Designing a minibinder against a DUF4783 protein

The target is a DUF4783 domain-containing protein from Ignavibacteriota. The site lies mostly on its beta strands, where tyrosines sit among polar side chains.

Target sequence: MNKIFYIIFFAFSLSFTFAQSSKFSNQTKVTVESNQQESIFKEIELGIKEGNVEIISKYFGQQTYFSFSNGINGYYSSNQAFYVLEDFFKIYKVTSFKFEHIKNDKLNSYATGKYNYDNKGQRSTAQVYISIKKVGPNWIITQFTIN

Starting binder, a helical design of 94 residues: SDEELIAGARREVDRYYELSEEAAAAGLERLAHPFGYATFMLEVAVDEDKPDAARAQHWLNIGDELLRIADAAPELSSEELQERIAEVRRKYGQ

The predicted pose of the binder on its target:
Amino acid sequence: MNKIFYIIFFAFSLSFTFAQSSKFSNQTKVTVESNQQESIFKEIELGIKEGNVEIISKYFGQQTYFSFSNGINGYYSSNQAFYVLEDFFKIYKVTSFKFEHIKNDKLNSYATGKYNYDNKGQRSTAQVYISIKKVGPNWIITQFTIN
Amino acid sequence: SDEELIAGARREVDRYYELSEEAAAAGLERLAHPFGYATFMLEVAVDEDKPDAARAQHWLNIGDELLRIADAAPELSSEELQERIAEVRRKYGQ
Repeated sequence: MNKIFYIIFFAFSLSFTFAQSSKFSNQTKVTVESNQQESIFKEIELGIKEGNVEIISKYFGQQTYFSFSNGINGYYSSNQAFYVLEDFFKIYKVTSFKFEHIKNDKLNSYATGKYNYDNKGQRSTAQVYISIKKVGPNWIITQFTIN
Repeated sequence: SDEELIAGARREVDRYYELSEEAAAAGLERLAHPFGYATFMLEVAVDEDKPDAARAQHWLNIGDELLRIADAAPELSSEELQERIAEVRRKYGQ
């Protein structure tokens, strides 16, 4: 599928240079900044495990992309994101959660894990995916997907 | 073969991350986010320790559909772009 290179490359001419060229492994850069991203994902993990949006919400930016299996799909302000996620946790009550895969890059980090939950007495599982992005000195959640 | 699929997918992952960041930088965030998700899940599926060809094919199919939408994006309104992305999500149970 080579057609995308022409379109993305052409659209790319509308953008100036950016840090996307950092394609090397994050292993040597992980010692200090991995402590930040690891701590952030551990806090998000705790928030999910407890159904406690307050722990997670300090990482909401101006807007967050949510895509949930219940039909929620769109961009939400930090206040909207709080209530959307709070309502989700109340309806789909977590029974266990842990991140299984984490990838830490210089400016972006990603994590996924299985969200085990109860809905009206029926046990089920969904896949959680969360991306965070460095904005200045801070990391914010850019995408929160539950499928 | 499964081995060829996994090997091909591994070669594509770095390129997919670059495309996702390029789409975001070009202001196509509504496309970049679902594509970034598909890219990460593809990388998980081709993990060297436990590769999963069926899952890799699933995420490659989603990624391919999103790339076709990206190819058309300069000619689409925001509403048309979102509807095409929603169609991919419905087709693949996302």

All structures here are computed, and every verdict on binding is a prediction drawn from scoring a modeled interface.

At the start, binder helix 2 supplies most of the contacts, through Arg30, His33, Tyr37, Phe40, Met41, Glu43 and Val44. The binder's Tyr17, Arg89 and Gln94 also reach the target. Each candidate is made by mutating the template, the best binder so far, and is compared with it.

Problem: What does P34A, in helix 2, do to the starting design?

Solution: The candidate is less likely to bind, by the model. Binder Pro34 has no lasting contact with the target, yet with alanine the binder cannot be placed reliably. Proline may shape this helix in a way that positions its neighbors, and it stays.

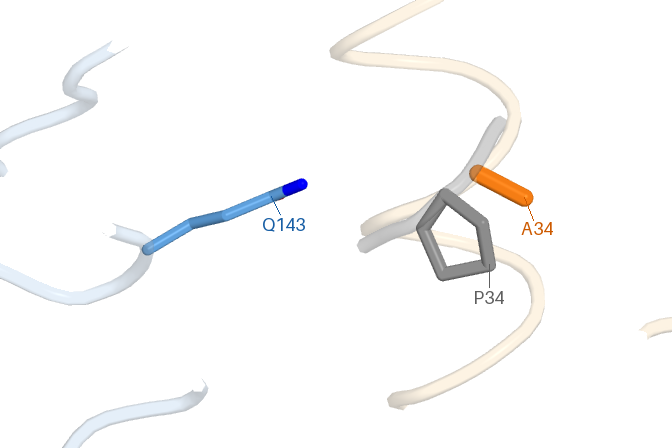
P34A is shown near target Gln143, with the old side chain gray, the new one orange and the target residue blue. These views use one predicted model apiece and draw its polar contacts as dashes; some don't hold up in repeat predictions, and the text doesn't count them.

Problem: How does A23I, in helix 1, fare?

Solution: It is superior by the score and becomes the template. Neither side chain holds a contact with the target, so the contacts do not explain the gain, although the binder shifts position.

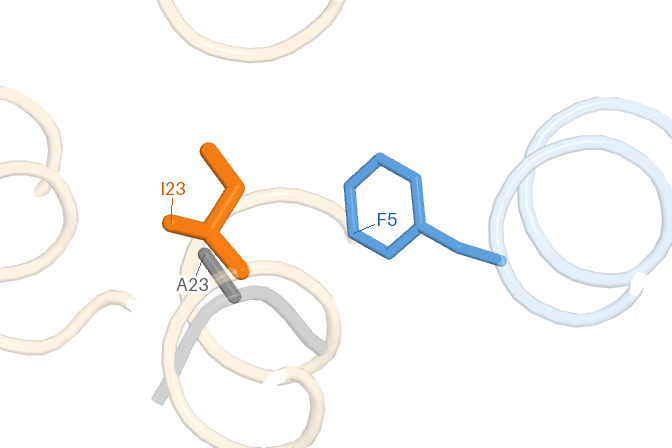
A23I appears with target Phe5, the old binder overlaid on the new pose.

Problem: What follows from Y37K, in helix 2?

Solution: By the model, binding becomes far less likely, and the mutation is dropped. Binder Tyr37 rests against target Tyr129 and Thr145 and hydrogen-bonds to target Asn147, whereas the lysine candidate finds no dependable pose. A flexible, charged chain probably cannot replace a ring that offers both a flat surface and a hydroxyl.

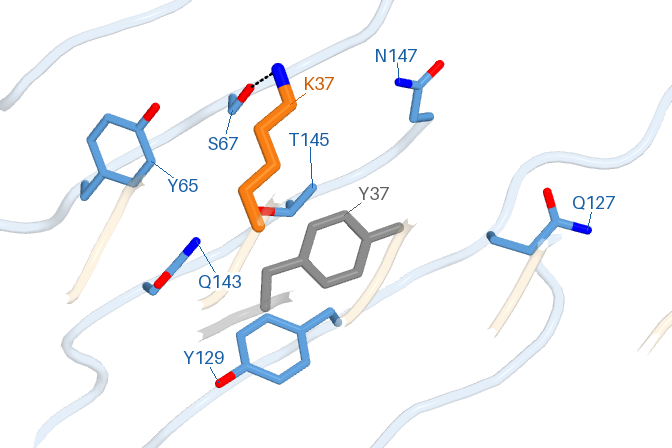
Y37K is shown among target residues including Tyr129, Thr145 and Asn147.

Problem: E21D shortens an acidic side chain in helix 1. What happens?

Solution: The candidate is far inferior by the score and is discarded. Binder Glu21 only grazes target Asn108, but with aspartate the whole placement becomes uncertain. One possible cause is that aspartate supports a helix less well than glutamate.

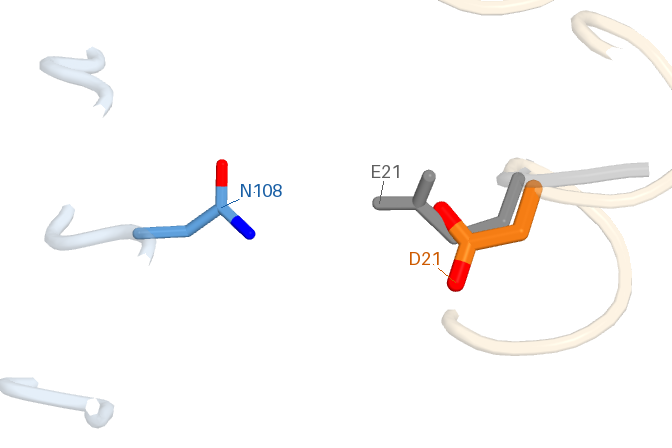
E21D appears with target Asn108, the candidate overlaid on the earlier pose.

Problem: How do S20R, in helix 1, and K50R, in a loop, fare together?

Solution: This candidate is more likely to bind, by the model, and both mutations enter the template. Neither position steadily touches the target, before or after. The pose moves, and binder Arg89 loses its hydrogen bond to target Ser67. These changes do not account for the gain, and neither mutation can be credited alone.

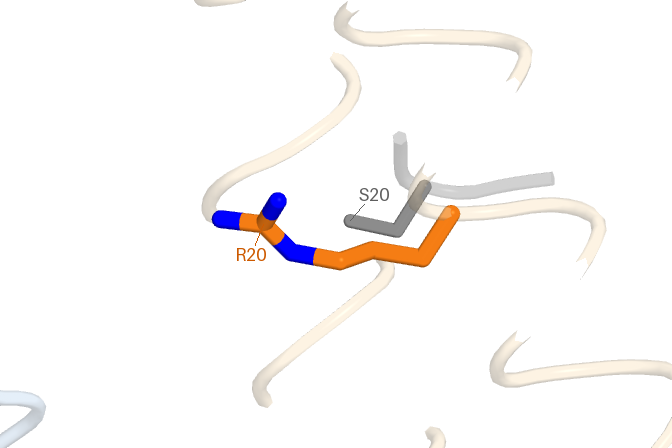
S20R is shown with no target residue near enough to draw.

Problem: I85E puts an acid in place of a hydrophobic residue in helix 4. What is the result?

Solution: The candidate is far superior by the score and takes over as the template. Binder Ile85 has no stable contact, while Glu85 brushes target Tyr65 and Asn73. As the pose adjusts, binder Arg89 settles against target Asn73 and binder Tyr92 against target Asn147, which loses its hydrogen bond to binder Gln94. Glutamate may suit this polar edge better and help reseat helix 4.

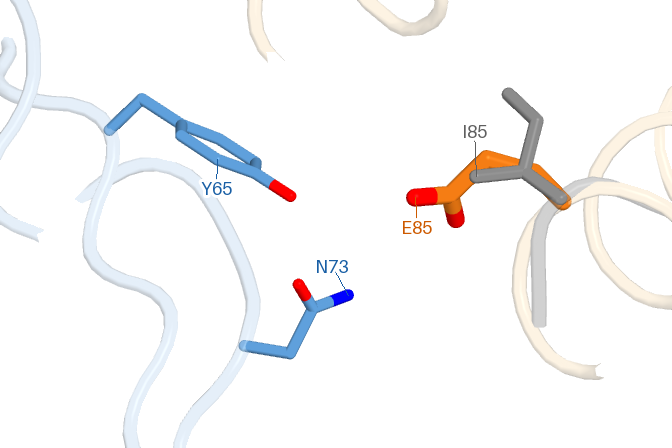
I85E is shown with target Tyr65 and Asn73.

Problem: R30K exchanges one positive side chain for another in helix 2. How does it compare?

Solution: The model makes it less likely to bind, so arginine stays. Binder Arg30 lightly touches target Asn73, Gly74 and Tyr75, while lysine, in a shifted pose, leans on Tyr75 alone. Arginine's broad tip may span this stretch of strand better.

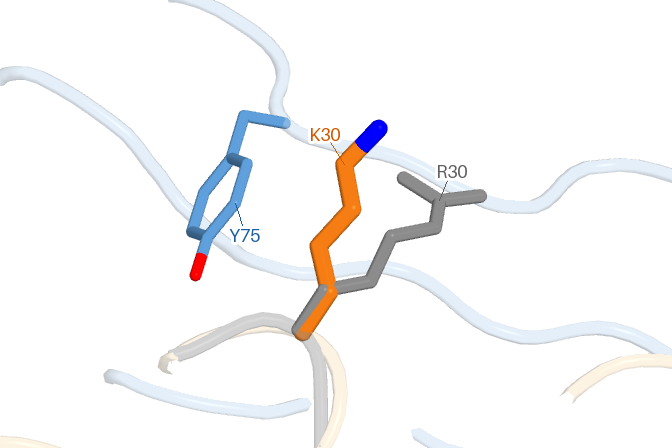
R30K appears with target Tyr75, the old binder overlaid on the new pose.

Problem: What comes of combining V44L, in helix 2, with E85I, in helix 4?

Solution: Binding is far less likely, by the model, and neither mutation is kept. In the template, Val44 sits against target His101 and Glu85 skims target Tyr65 and Asn73; the candidate has no trustworthy pose. E85I undoes an earlier large gain and plausibly contributes, but the effect of V44L alone is unknown.

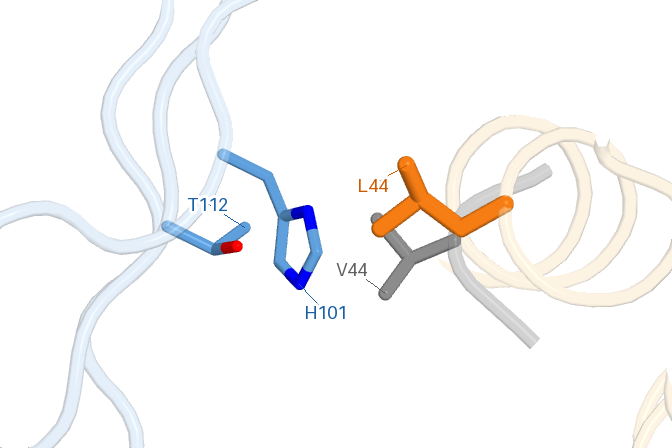
V44L is shown with target His101 and Thr112.

Problem: What about R30Y, in helix 2, with Y92L, in helix 4?

Solution: The pair is inferior by the score and is set aside. The binder moves, and its Tyr30 keeps only a faint contact with target Tyr75, losing arginine's light reach to target Asn73 and Gly74. Binder Leu92 just reaches target Asn147, where tyrosine fitted closely. Either thinned contact could be responsible.

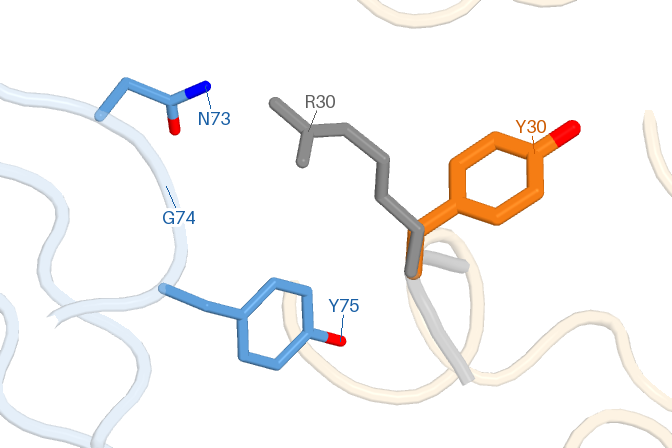
R30Y is shown with target Asn73, Gly74 and Tyr75.

Problem: How does the loop mutation D47A fare?

Solution: It is about as likely to bind as the template, by the model, and is not adopted. Binder Asp47 grazes target His101; with alanine, that contact disappears and the pose shifts. So light a touch seems to contribute little.

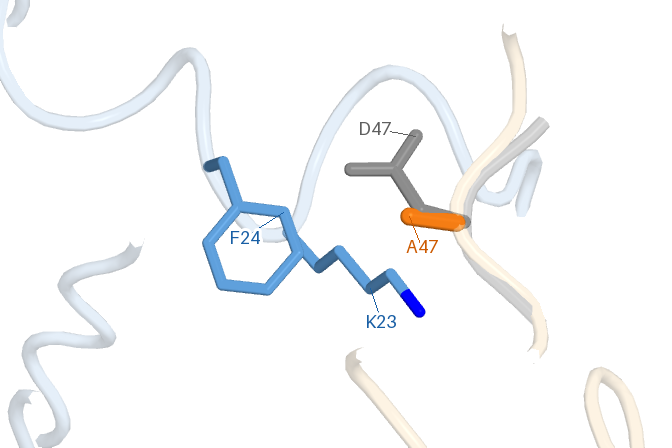
D47A appears with target Lys23 and Phe24, the old binder overlaid on the new pose.

Problem: E65D shortens an acidic side chain in helix 3. What happens?

Solution: By the score it is superior, and it joins the template. Neither residue has a steady partner on the target. The pose changes and binder Tyr92 loses its close fit against target Asn147, which leaves the gain unexplained. The same exchange was costly at binder position 21, so its effect depends on location.

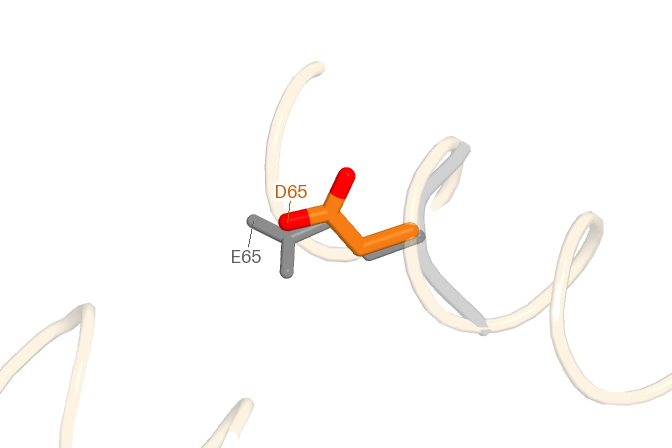
E65D is shown with the old binder overlaid on the new pose and no target residue close enough to draw.

Problem: What does R10A, in helix 1, do?

Solution: The score is roughly level, and the template stands. The pose shifts, but neither residue engages the target consistently, which suggests that the interface does not rely on this charge.

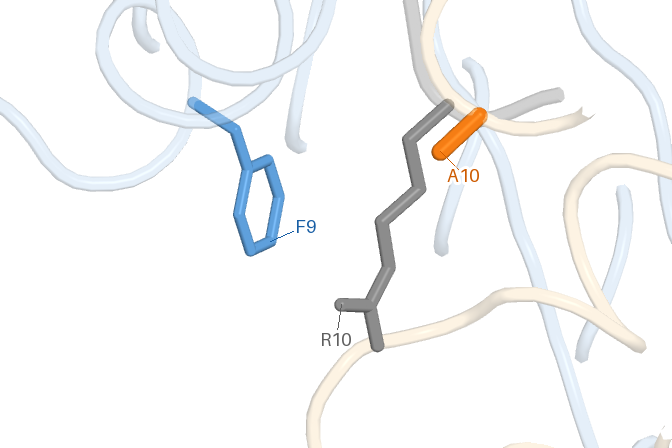
R10A is shown with target Phe9.

Problem: V13M lengthens a hydrophobic side chain in helix 1. How does it compare?

Solution: The model finds binding about equally likely, so valine remains. Although the binder moves, methionine, like valine, makes no lasting target contact, and its extra length appears to add nothing.

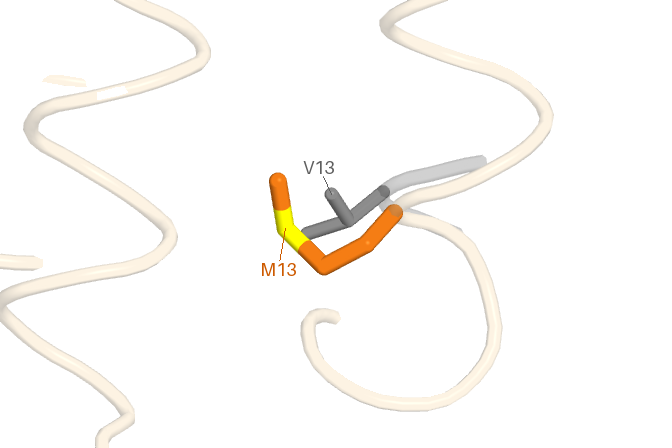
V13M is shown with the old binder overlaid on the new pose and no target residue within drawing range.

Problem: What follows from E43A, in helix 2?

Solution: The candidate is far less likely to bind, by the model, and is rejected. Binder Glu43 forms a salt bridge with target Lys103. Alanine, short and uncharged, holds no contact, and the pose changes. The charge pair probably anchors this end of the helix.

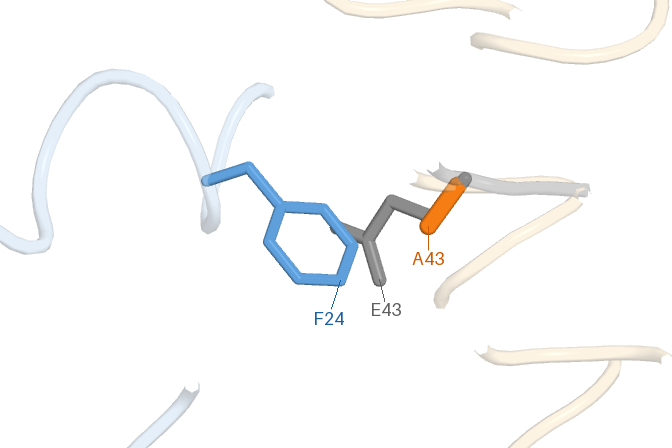
E43A appears with target Phe24, the old binder overlaid on the new pose.

Problem: How does E21L, in helix 1, fare?

Solution: It is about even with the template by the score and is not carried forward. Leucine gives up binder Glu21's slight contact with target Asn108, and the pose shifts. Neither that contact nor the charge therefore seems essential. Leucine and glutamate both favor helices, which fits the idea that aspartate disturbed the helix, though E21D was tried on an earlier template.

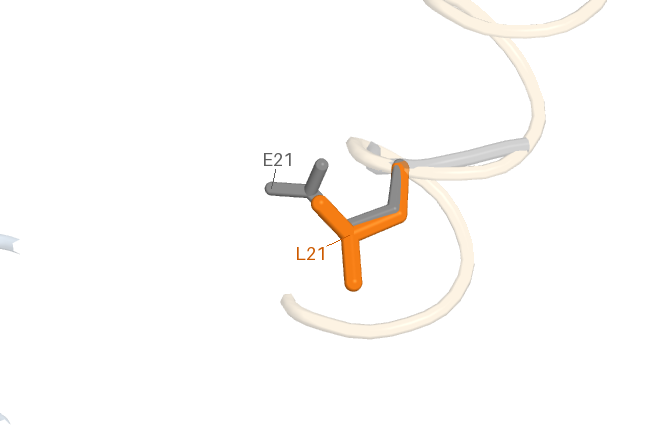
E21L is shown with the old binder overlaid on the new pose and no target residue near enough to draw.

Problem: G8F adds an aromatic ring to helix 1. What is the result?

Solution: The modeled likelihood of binding hardly changes, and glycine stays. The pose moves, but neither residue finds a steady contact. Added bulk seems to bring no benefit when it has no target surface to meet.

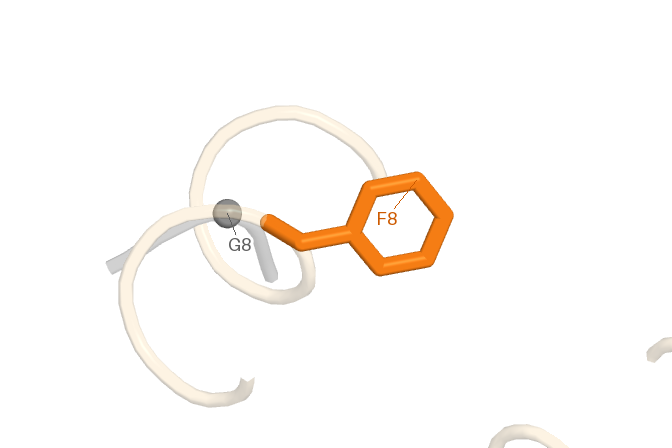
G8F is shown with the old binder overlaid on the new pose and no target residue close enough to include.

The best design carries S20R, A23I, K50R, E65D and I85E. By the model it is far more likely to bind than the start, and its interface is predicted with confidence.

Final sequence: SDEELIAGARREVDRYYELREEIAAAGLERLAHPFGYATFMLEVAVDEDRPDAARAQHWLNIGDDLLRIADAAPELSSEELQEREAEVRRKYGQ

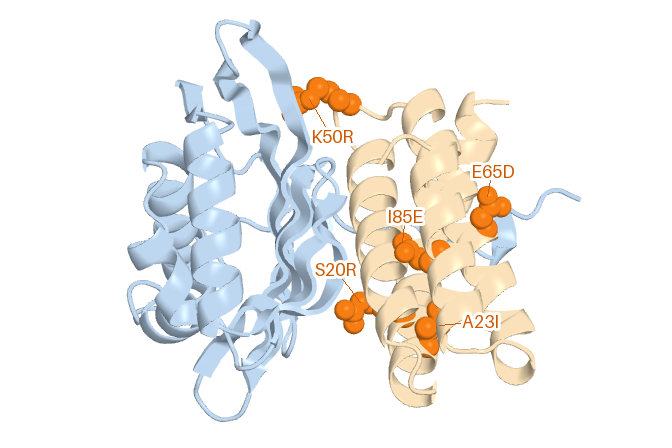
The whole final complex shows the target in pale blue and the binder in pale orange, with side chains that differ from the start as orange spheres.

The predictions favor a binder that lays helix 2 across the target's strands. The clearest needs are an aromatic, hydrogen-bonding Tyr37 against target Tyr129, Thr145 and Asn147, and an acidic Glu43 facing target Lys103. Arginine is the best residue tried at binder position 30, beside target Tyr75, and glutamate is strongly preferred to isoleucine at binder position 85.

Other positions carry the modeled interface but have no individual test. Binder His33 hydrogen-bonds to target Tyr75 and Gln143. The binder's aromatic Phe40 and Tyr17 cover the patch around target Lys103 and Tyr110, while its hydrophobic Met41 and Val44 meet target Thr112 and His101, respectively. At the binder's far end, Arg89 rests on target Asn73 and Gln94 on target Asn147.

The predictions argue against losing the binder's Tyr37 ring or Glu43 salt bridge, and against alanine at its position 34 or aspartate at 21. They also favor testing positions with no steady target contact, since mutations there can help, hurt or change little.